Scientist: The target is the YolD-like protein from Oenococcus, possibly just one domain of it: MQNAIVNNQIINGKSFKKLLKNLKKIMPIEKKEQLDADTIIERLNLALSFDRPVKMQINCEAYSDRVMNFSGKLIQTNNGNLLIQSKNDLTKIHAAQIRHLKLIRE

The starting nanobody, numbered sequentially rather than by an antibody scheme, is: EVQLVESGGGLVQPGRSLTLSCAASGFTVSSYIMGWYRQAPGKQRELVAAIDSGRTYYADSVKGRFTISRDNAKNSIYLQMNSLRPEDTALYYCARGSLEDVPDPDVWGQGTQVTVSS

Folding the sequences together gives this model.
């Protein structure tokens, strides 16, 4: 079960499946360049430090050449988990699956 | 015309302090993420410090030694560098974060050289 980038343990598998279905139906997702790890870490730290929302693309393990997009506020829990909050959804993400990430202005 | 002009670089001994200044024109610094980057010979440019409203970010290598600040009345940002080390030797750039791709800078200064040497 690869819900929202995580094997077996996921907070919102139903939201992940719904997002994939909607994107396949409506329009193809443009793949962004794969950022290197140092750039991803730098942008994650900036987003958390500035409390800025992000646009993020992840590599979807359940559908290997496919990507998913998220937009929202990053939250790091006391246990070190990384979550993205978008509207009414809270999705756990693994940093290792991040393909692209940008901070956005409110 | 949008411009960033750095100043304050120089040759200093290890353990000393130096203040870099960046004067902005053509835009208001408080409306953007502003940052200091550095590039040492043979290395890639790296983010050193950034400021967004009242929040700051520092690279681990400079945390506790460097302080970024902003003066809205002078439309300028500063980098106070204390306890300088030879590893801090670099060309230092002021940069403005893009409104669309924050923090990817869309305006760069020409840079000011900081050399830390005995």
């Amino acid at each position: 079960m690869q819900n929202a980038i995580v094997n077996n343990q996921i907070i919102n598998g139903k939201s992940f499946k719904k997002l994939l279905k909607n994107l396949k139906k409506i329009m193809p997702i443009e793949k962004k360049e794969q950022l290197d790890a140092d750039t991803i870490i730098e942008r994650l730290n900036l987003a958390l430090s500035f409390d800025r929302p992000v646009k993020m693309q992840i590599n979807c393990e359940a559908y290997s050449d496919r990507v998913m997009n998220f937009s929202g506020k990053l939250i790091q829990t006391n246990n070190g988990n990384l979550l993205i909050q978008s509207k009414n959804d809270l999705t756990k993400i693994h940093a290792a699956q991040i393909r692209h990430l940008k901070l956005i202005r409110e | 015309e949008v411009q960033l002009v750095e100043s304050g670089g120089g040759l200093v001994q290890p353990g000393r302090s130096l203040t870099l200044s960046c004067a902005a024109s053509g835009f208001t610094v408080s409306s953007y993420i502003m940052g200091w980057y550095r590039q040492a010979p043979g290395k890639q440019r790296e983010l050193v410090a950034a400021i967004d409203s009242g929040r700051t970010y520092y690279a681990d290598s400079v945390k506790g030694r460097f302080t970024i600040s902003r003066d809205n009345a002078k439309n300028s940002i500063y980098l106070q560098m204390n306890s300088l080390r030879p590893e801090d030797t670099a060309l230092y750039y002021c940069a403005r974060g893009s409104l669309e791709d924050v923090p990817d800078p869309d305006v760069w200064g020409q840079g000011t050289q900081v050399t830390v040497s005995s």

Colleague: Every structure and every effect on binding here is a computed prediction, not a measurement.

Scientist: Suppose the nanobody acquires Arg55Phe in CDR2 and Asp104Gln in CDR3. Which way does binding move?

Colleague: Downward, the prediction says. Neither the starting design nor this variant has a reliable placement on the target, so there are no contacts to explain the drop. The starting sequence remains the working design.

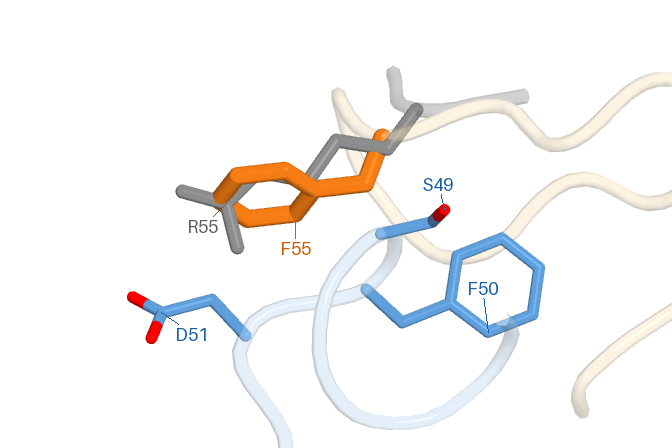
Arg55Phe near target Ser49, Phe50 and Asp51, with the old side chain gray, the new one orange and target residues blue. Only one of the repeated predictions is pictured each time, with dashes for its possible hydrogen bonds; the discussion ignores those that don't recur across predictions.

Scientist: Do Tyr57Lys in CDR2 and Asp101Trp in CDR3 make it a better binder?

Colleague: No, it is predicted to be a worse one. Its position on the target is still uncertain, and I can't say which change does the harm. Both are dropped.

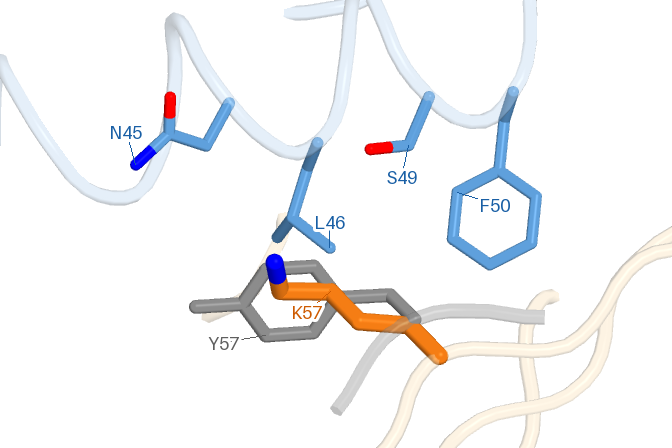
Tyr57Lys, shown with target Asn45, Leu46, Ser49 and Phe50.

Scientist: True or false: a variant with Arg55Lys and Asp104Glu would outperform the working design.

Colleague: True, it is expected to bind better. A credible complex now appears, with binder Lys55 lying against target Phe50 and binder Glu104 just grazing target Arg43. Both changes preserve charge while altering shape or reach. Lysine's flexible hydrocarbon stem can rest on an aromatic ring, and glutamate extends one carbon farther than aspartate. Either might help, but they arrive together, so neither gets the credit alone. Both enter the working design.

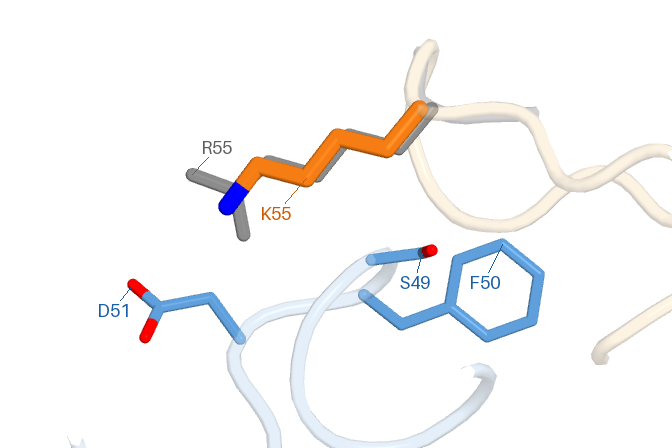
Arg55Lys beside target Ser49, Phe50 and Asp51.

Scientist: Tell me what Ile51Thr in CDR2 does to affinity.

Colleague: It leaves the predicted affinity about the same. Isoleucine and threonine each make only glancing contact with target Phe50, which may be why a smaller, more polar side chain matters so little. The working design keeps Ile51.

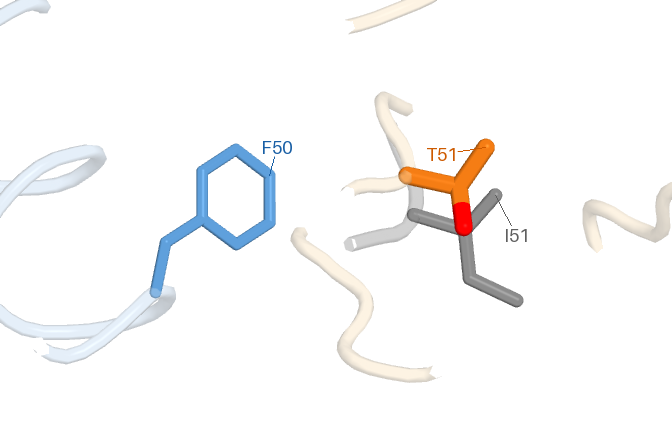
Ile51Thr, shown with target Phe50.

Scientist: If the next step brings Thr56Ile in CDR2 and Pro103Asp in CDR3, where does binding go?

Colleague: Sharply downward in the prediction. Binder Thr56 brushes target Ser49 and Phe50, and binder Pro103 rests against target Arg43, but with both replaced the nanobody can no longer be placed reliably. An aspartate near an arginine sounds attractive, yet target Leu46 is also close, and burying a charge beside it could be costly. The change at 56 could also be responsible. Neither is kept.

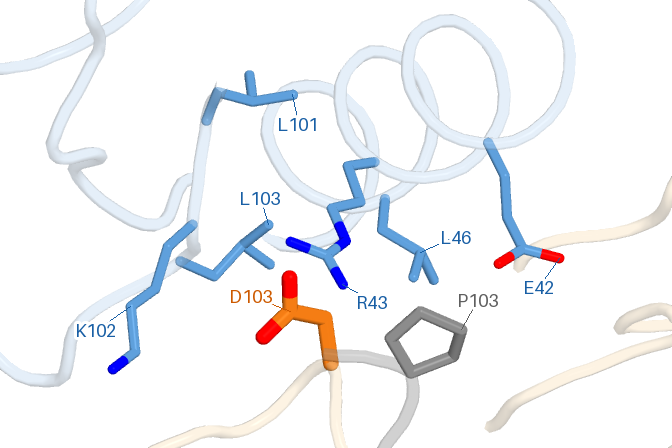
Pro103Asp among target Glu42, Arg43, Leu46 and Leu103.

Scientist: Do Asp52Ile and Thr56Trp, both in CDR2, improve the binder?

Colleague: No, it is modelled as far worse. Binder Asp52 sits against target Phe50 and forms a salt bridge with target Arg52, while binder Thr56 only skims the surface. The variant has no convincing bound arrangement. Isoleucine cannot make that bridge, and tryptophan adds considerable bulk, though this step doesn't separate the two effects. Both are discarded.

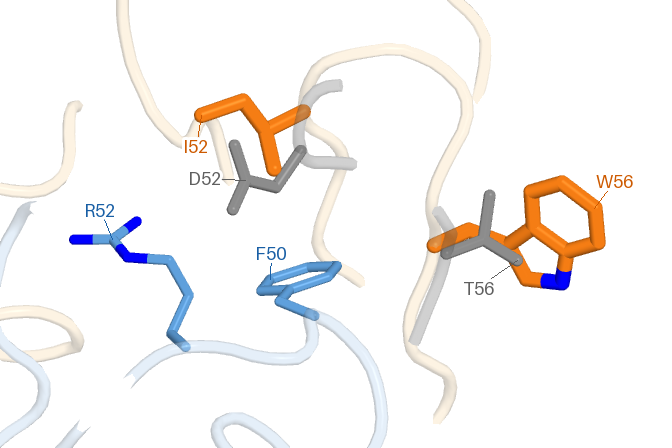
Asp52Ile and Thr56Trp, with target Phe50 and Arg52.

Scientist: True or false: Pro103Val alone would beat the working design.

Colleague: True, and by a large predicted margin. Where proline leans on target Arg43, valine nestles against target Leu46, Phe50 and Leu103, a hydrophobic cluster suited to its branched, nonpolar side chain. Its neighbours gain too: binder Asp101 hydrogen-bonds to the backbone of target Leu103, and binder Val102 meets target Ile104 and Arg105. Removing proline's backbone constraint may let CDR3 settle along that stretch of the target. Val103 is carried forward.

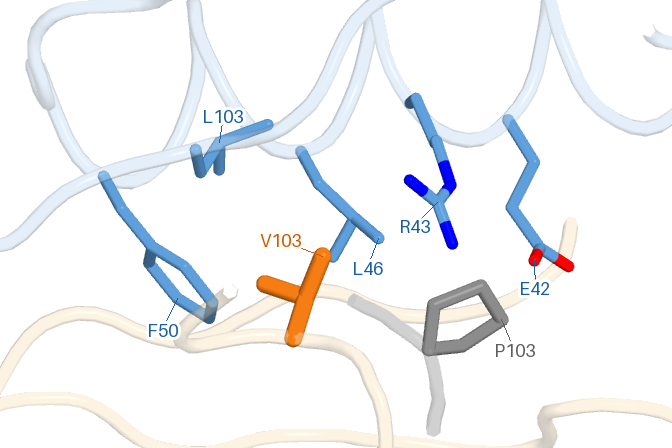
Pro103Val among target Arg43, Leu46, Phe50 and Leu103.

Scientist: What does Asp52Thr do to affinity?

Colleague: It greatly lowers the computed affinity. Aspartate's contacts with target Phe50 and Arg52 give way to a complex too uncertain to describe. Threonine is similar in size and still polar, but uncharged, which suggests that the salt bridge matters. Asp52 stays.

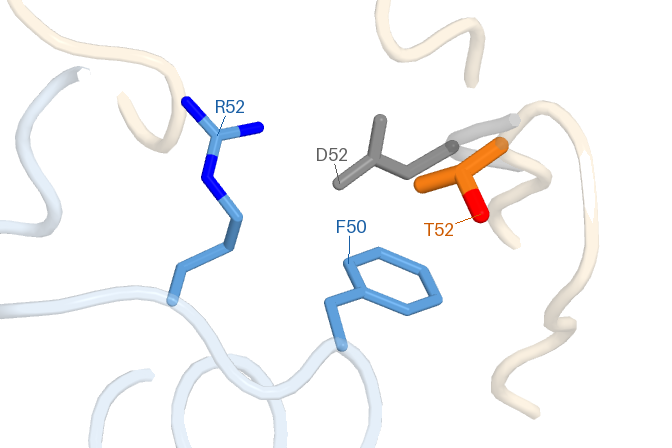
Asp52Thr next to target Phe50 and Arg52.

Scientist: Imagine the working design takes on Ile51Leu and Tyr57Leu in CDR2. Which direction does binding move?

Colleague: Steeply downward, according to the prediction, and no dependable placement remains. Binder Ile51 hardly reaches target Phe50, whereas binder Tyr57 spreads across Asn45, Leu46, Ser49 and Phe50 on the target's helix. Leucine probably can't cover that surface as a broad aromatic ring does, although the change at 51 may contribute. Neither is adopted.

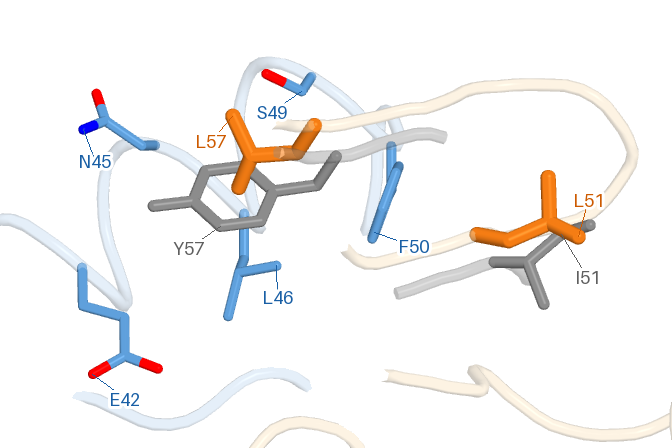
Tyr57Leu and Ile51Leu, with target Asn45, Leu46, Ser49 and Phe50.

Scientist: Does Val102Leu in CDR3 make this a better binder?

Colleague: Yes, it is predicted to. Valine already lies against target Leu103, Ile104 and Arg105, with a backbone-to-backbone hydrogen bond to that Leu103. Leucine preserves all of this and also reaches target Arg52. Its extra carbon plausibly fills more of the space between the nonpolar residues and the arginine stems. Leu102 joins the working design.

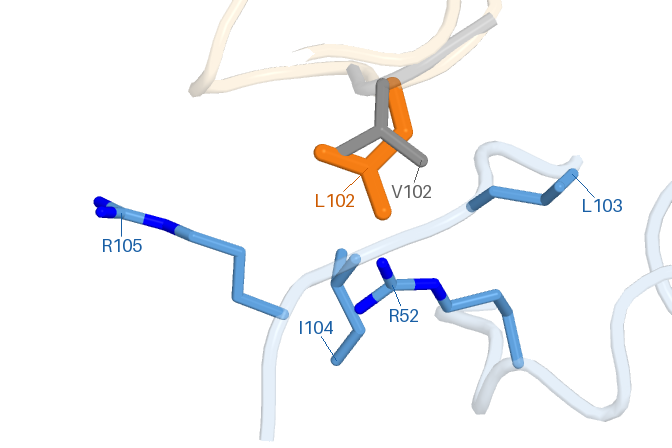
Val102Leu beside target Arg52, Leu103, Ile104 and Arg105.

Scientist: True or false: the Leu102Arg variant would outperform the working design.

Colleague: False, it is expected to fall far short. Leucine has its packing and its backbone hydrogen bond, while the arginine variant finds no trustworthy position on the target. A likely reason is that it brings a positive charge close to target Arg52 and Arg105, in a spot that accepts nonpolar valine and leucine. Leu102 is retained.

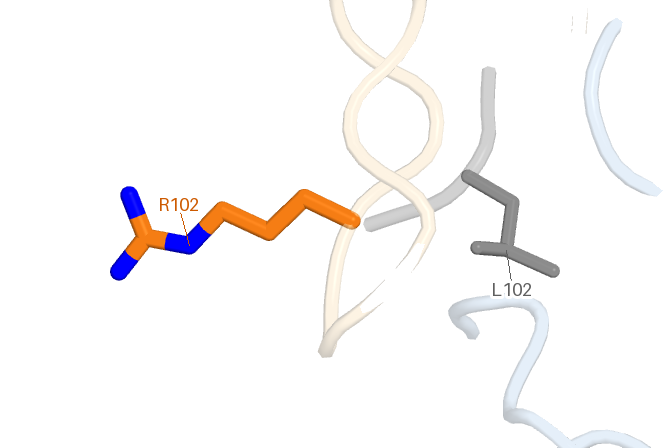
Leu102Arg, with the old binder laid onto the new pose.

Scientist: Tell me how Asp52Trp affects affinity.

Colleague: It lowers the predicted affinity a great deal. Tryptophan still touches target Phe50 and Arg52, but the salt bridge is gone. CDR3 also suffers: binder Asp101 loses its hydrogen bond to target Leu103, binder Leu102 its contact with target Arg52, and binder Glu104 the salt bridge it has by now formed with target Arg43. A new hydrogen bond from the backbone of binder Ser31 to target Arg105, and contact between binder Val103 and target Arg43, apparently don't compensate. The change is dropped.

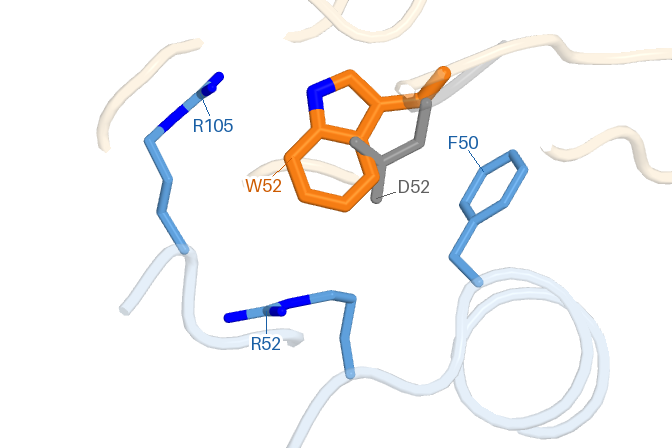
Asp52Trp, shown with target Phe50, Arg52 and Arg105.

Scientist: And if the working design acquires Asp52Met, which way does binding go?

Colleague: Far downward, as modelled. Flexible methionine fits against target Phe50 and Arg52, binder Val103 gains contact with target Arg43, and nothing is lost elsewhere. That leaves the missing salt bridge as the likeliest cause, consistent with the threonine and tryptophan results. The working design keeps its aspartate.

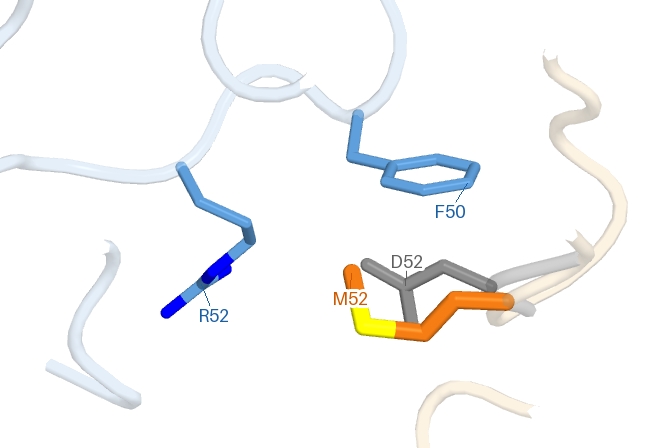
Asp52Met beside target Phe50 and Arg52.

Scientist: Does pairing Asp52Trp with Thr56Met give a better binder?

Colleague: No, the prediction is a much worse one. Binder Met56 only brushes target Ser49 and Phe50, as threonine does, and Trp52 again offers packing without a charge partner for target Arg52. Binder Ser31 and Val103 gain the same contacts as with tryptophan alone, and binder Leu102 again loses touch with target Arg52. Methionine provides no rescue, and neither change is kept.

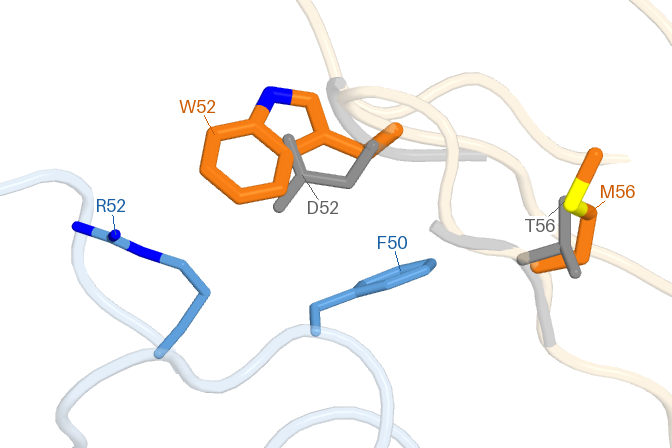
Asp52Trp and Thr56Met, with target Phe50 and Arg52.

Scientist: True or false: Ile33Met in CDR1 would bind better than the working design.

Colleague: False, it is predicted to underperform. Both side chains rest on target Phe50, and the variant even adds contacts, from binder Ser31, Tyr57 and Val103 to target Arg105, Ser49 and Arg43 respectively. The contacts therefore don't explain the loss. Perhaps the stiffer, branched isoleucine supports the ring better. Ile33 stays.

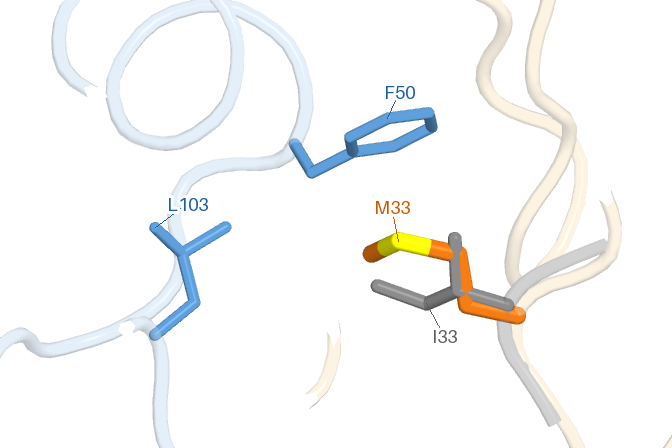
Ile33Met near target Phe50 and Leu103.

Scientist: What happens to affinity with Lys55Glu?

Colleague: The computed affinity falls. Glutamate keeps lysine's contact with target Phe50 and adds a hydrogen bond to the backbone of target Asp51. However, it also puts a negative charge near that acidic residue, and repulsion may outweigh the new bond. Lys55 is retained.

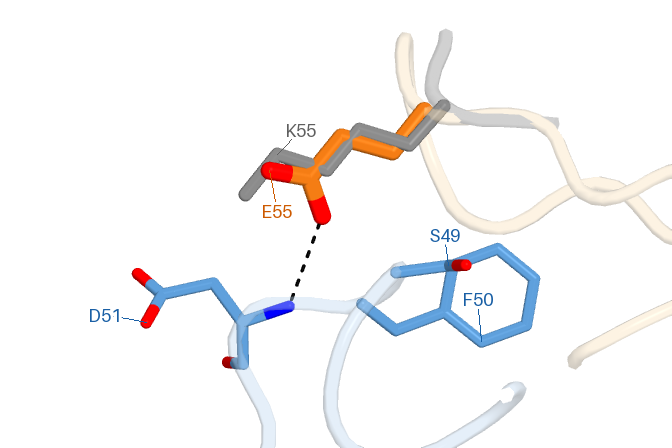
Lys55Glu beside target Ser49, Phe50 and Asp51.

Scientist: Which design comes out best overall?

Colleague: The one carrying Arg55Lys, Val102Leu, Pro103Val and Asp104Glu. It is predicted to bind far better than the start, with a confidently modelled interface. Its sequence is: EVQLVESGGGLVQPGRSLTLSCAASGFTVSSYIMGWYRQAPGKQRELVAAIDSGKTYYADSVKGRFTISRDNAKNSIYLQMNSLRPEDTALYYCARGSLEDLVEPDVWGQGTQVTVSS

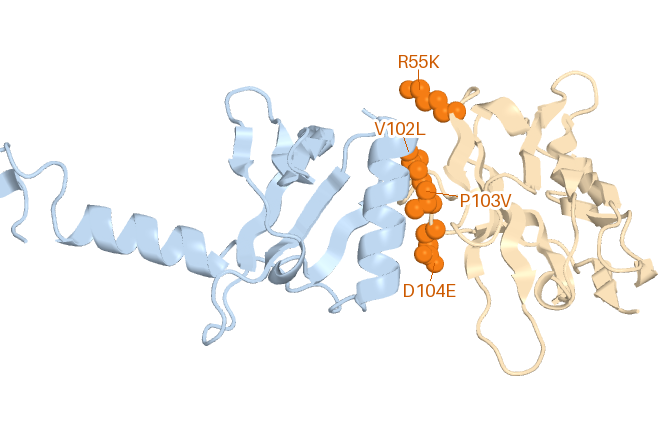
The whole final complex, with the target pale blue, the binder pale orange and the side chains that differ from the start as orange spheres.

Scientist: So what does this target want from a binder?

Colleague: The predictions favor nonpolar cover for target Leu46 and Phe50, with acidic partners for the arginines nearby. Binder Ile33, Ala50, Asp52, Lys55 and Tyr57 surround target Phe50, while binder Tyr57, Val103 and framework Leu47 cover target Leu46. Binder Asp52 pairs with target Arg52, and binder Asp101 and Glu104 both pair with target Arg43.

In CDR3, they favor aliphatic side chains alongside the target's strand: valine at binder position 103 and leucine at 102, with hydrogen bonds from 101 and 102 to the backbone of target Leu103. Elsewhere on the binder, they prefer isoleucine to methionine at 33 and lysine to glutamate at 55, while 51 tolerates threonine. Tyr57 and Asp101 look worth keeping, though each is only replaced alongside another change.

They argue against proline at binder position 103, arginine at 102, and giving up the negative charge at 52. Every uncharged replacement tried there is predicted to bind far worse, even when it still fits against the same target residues.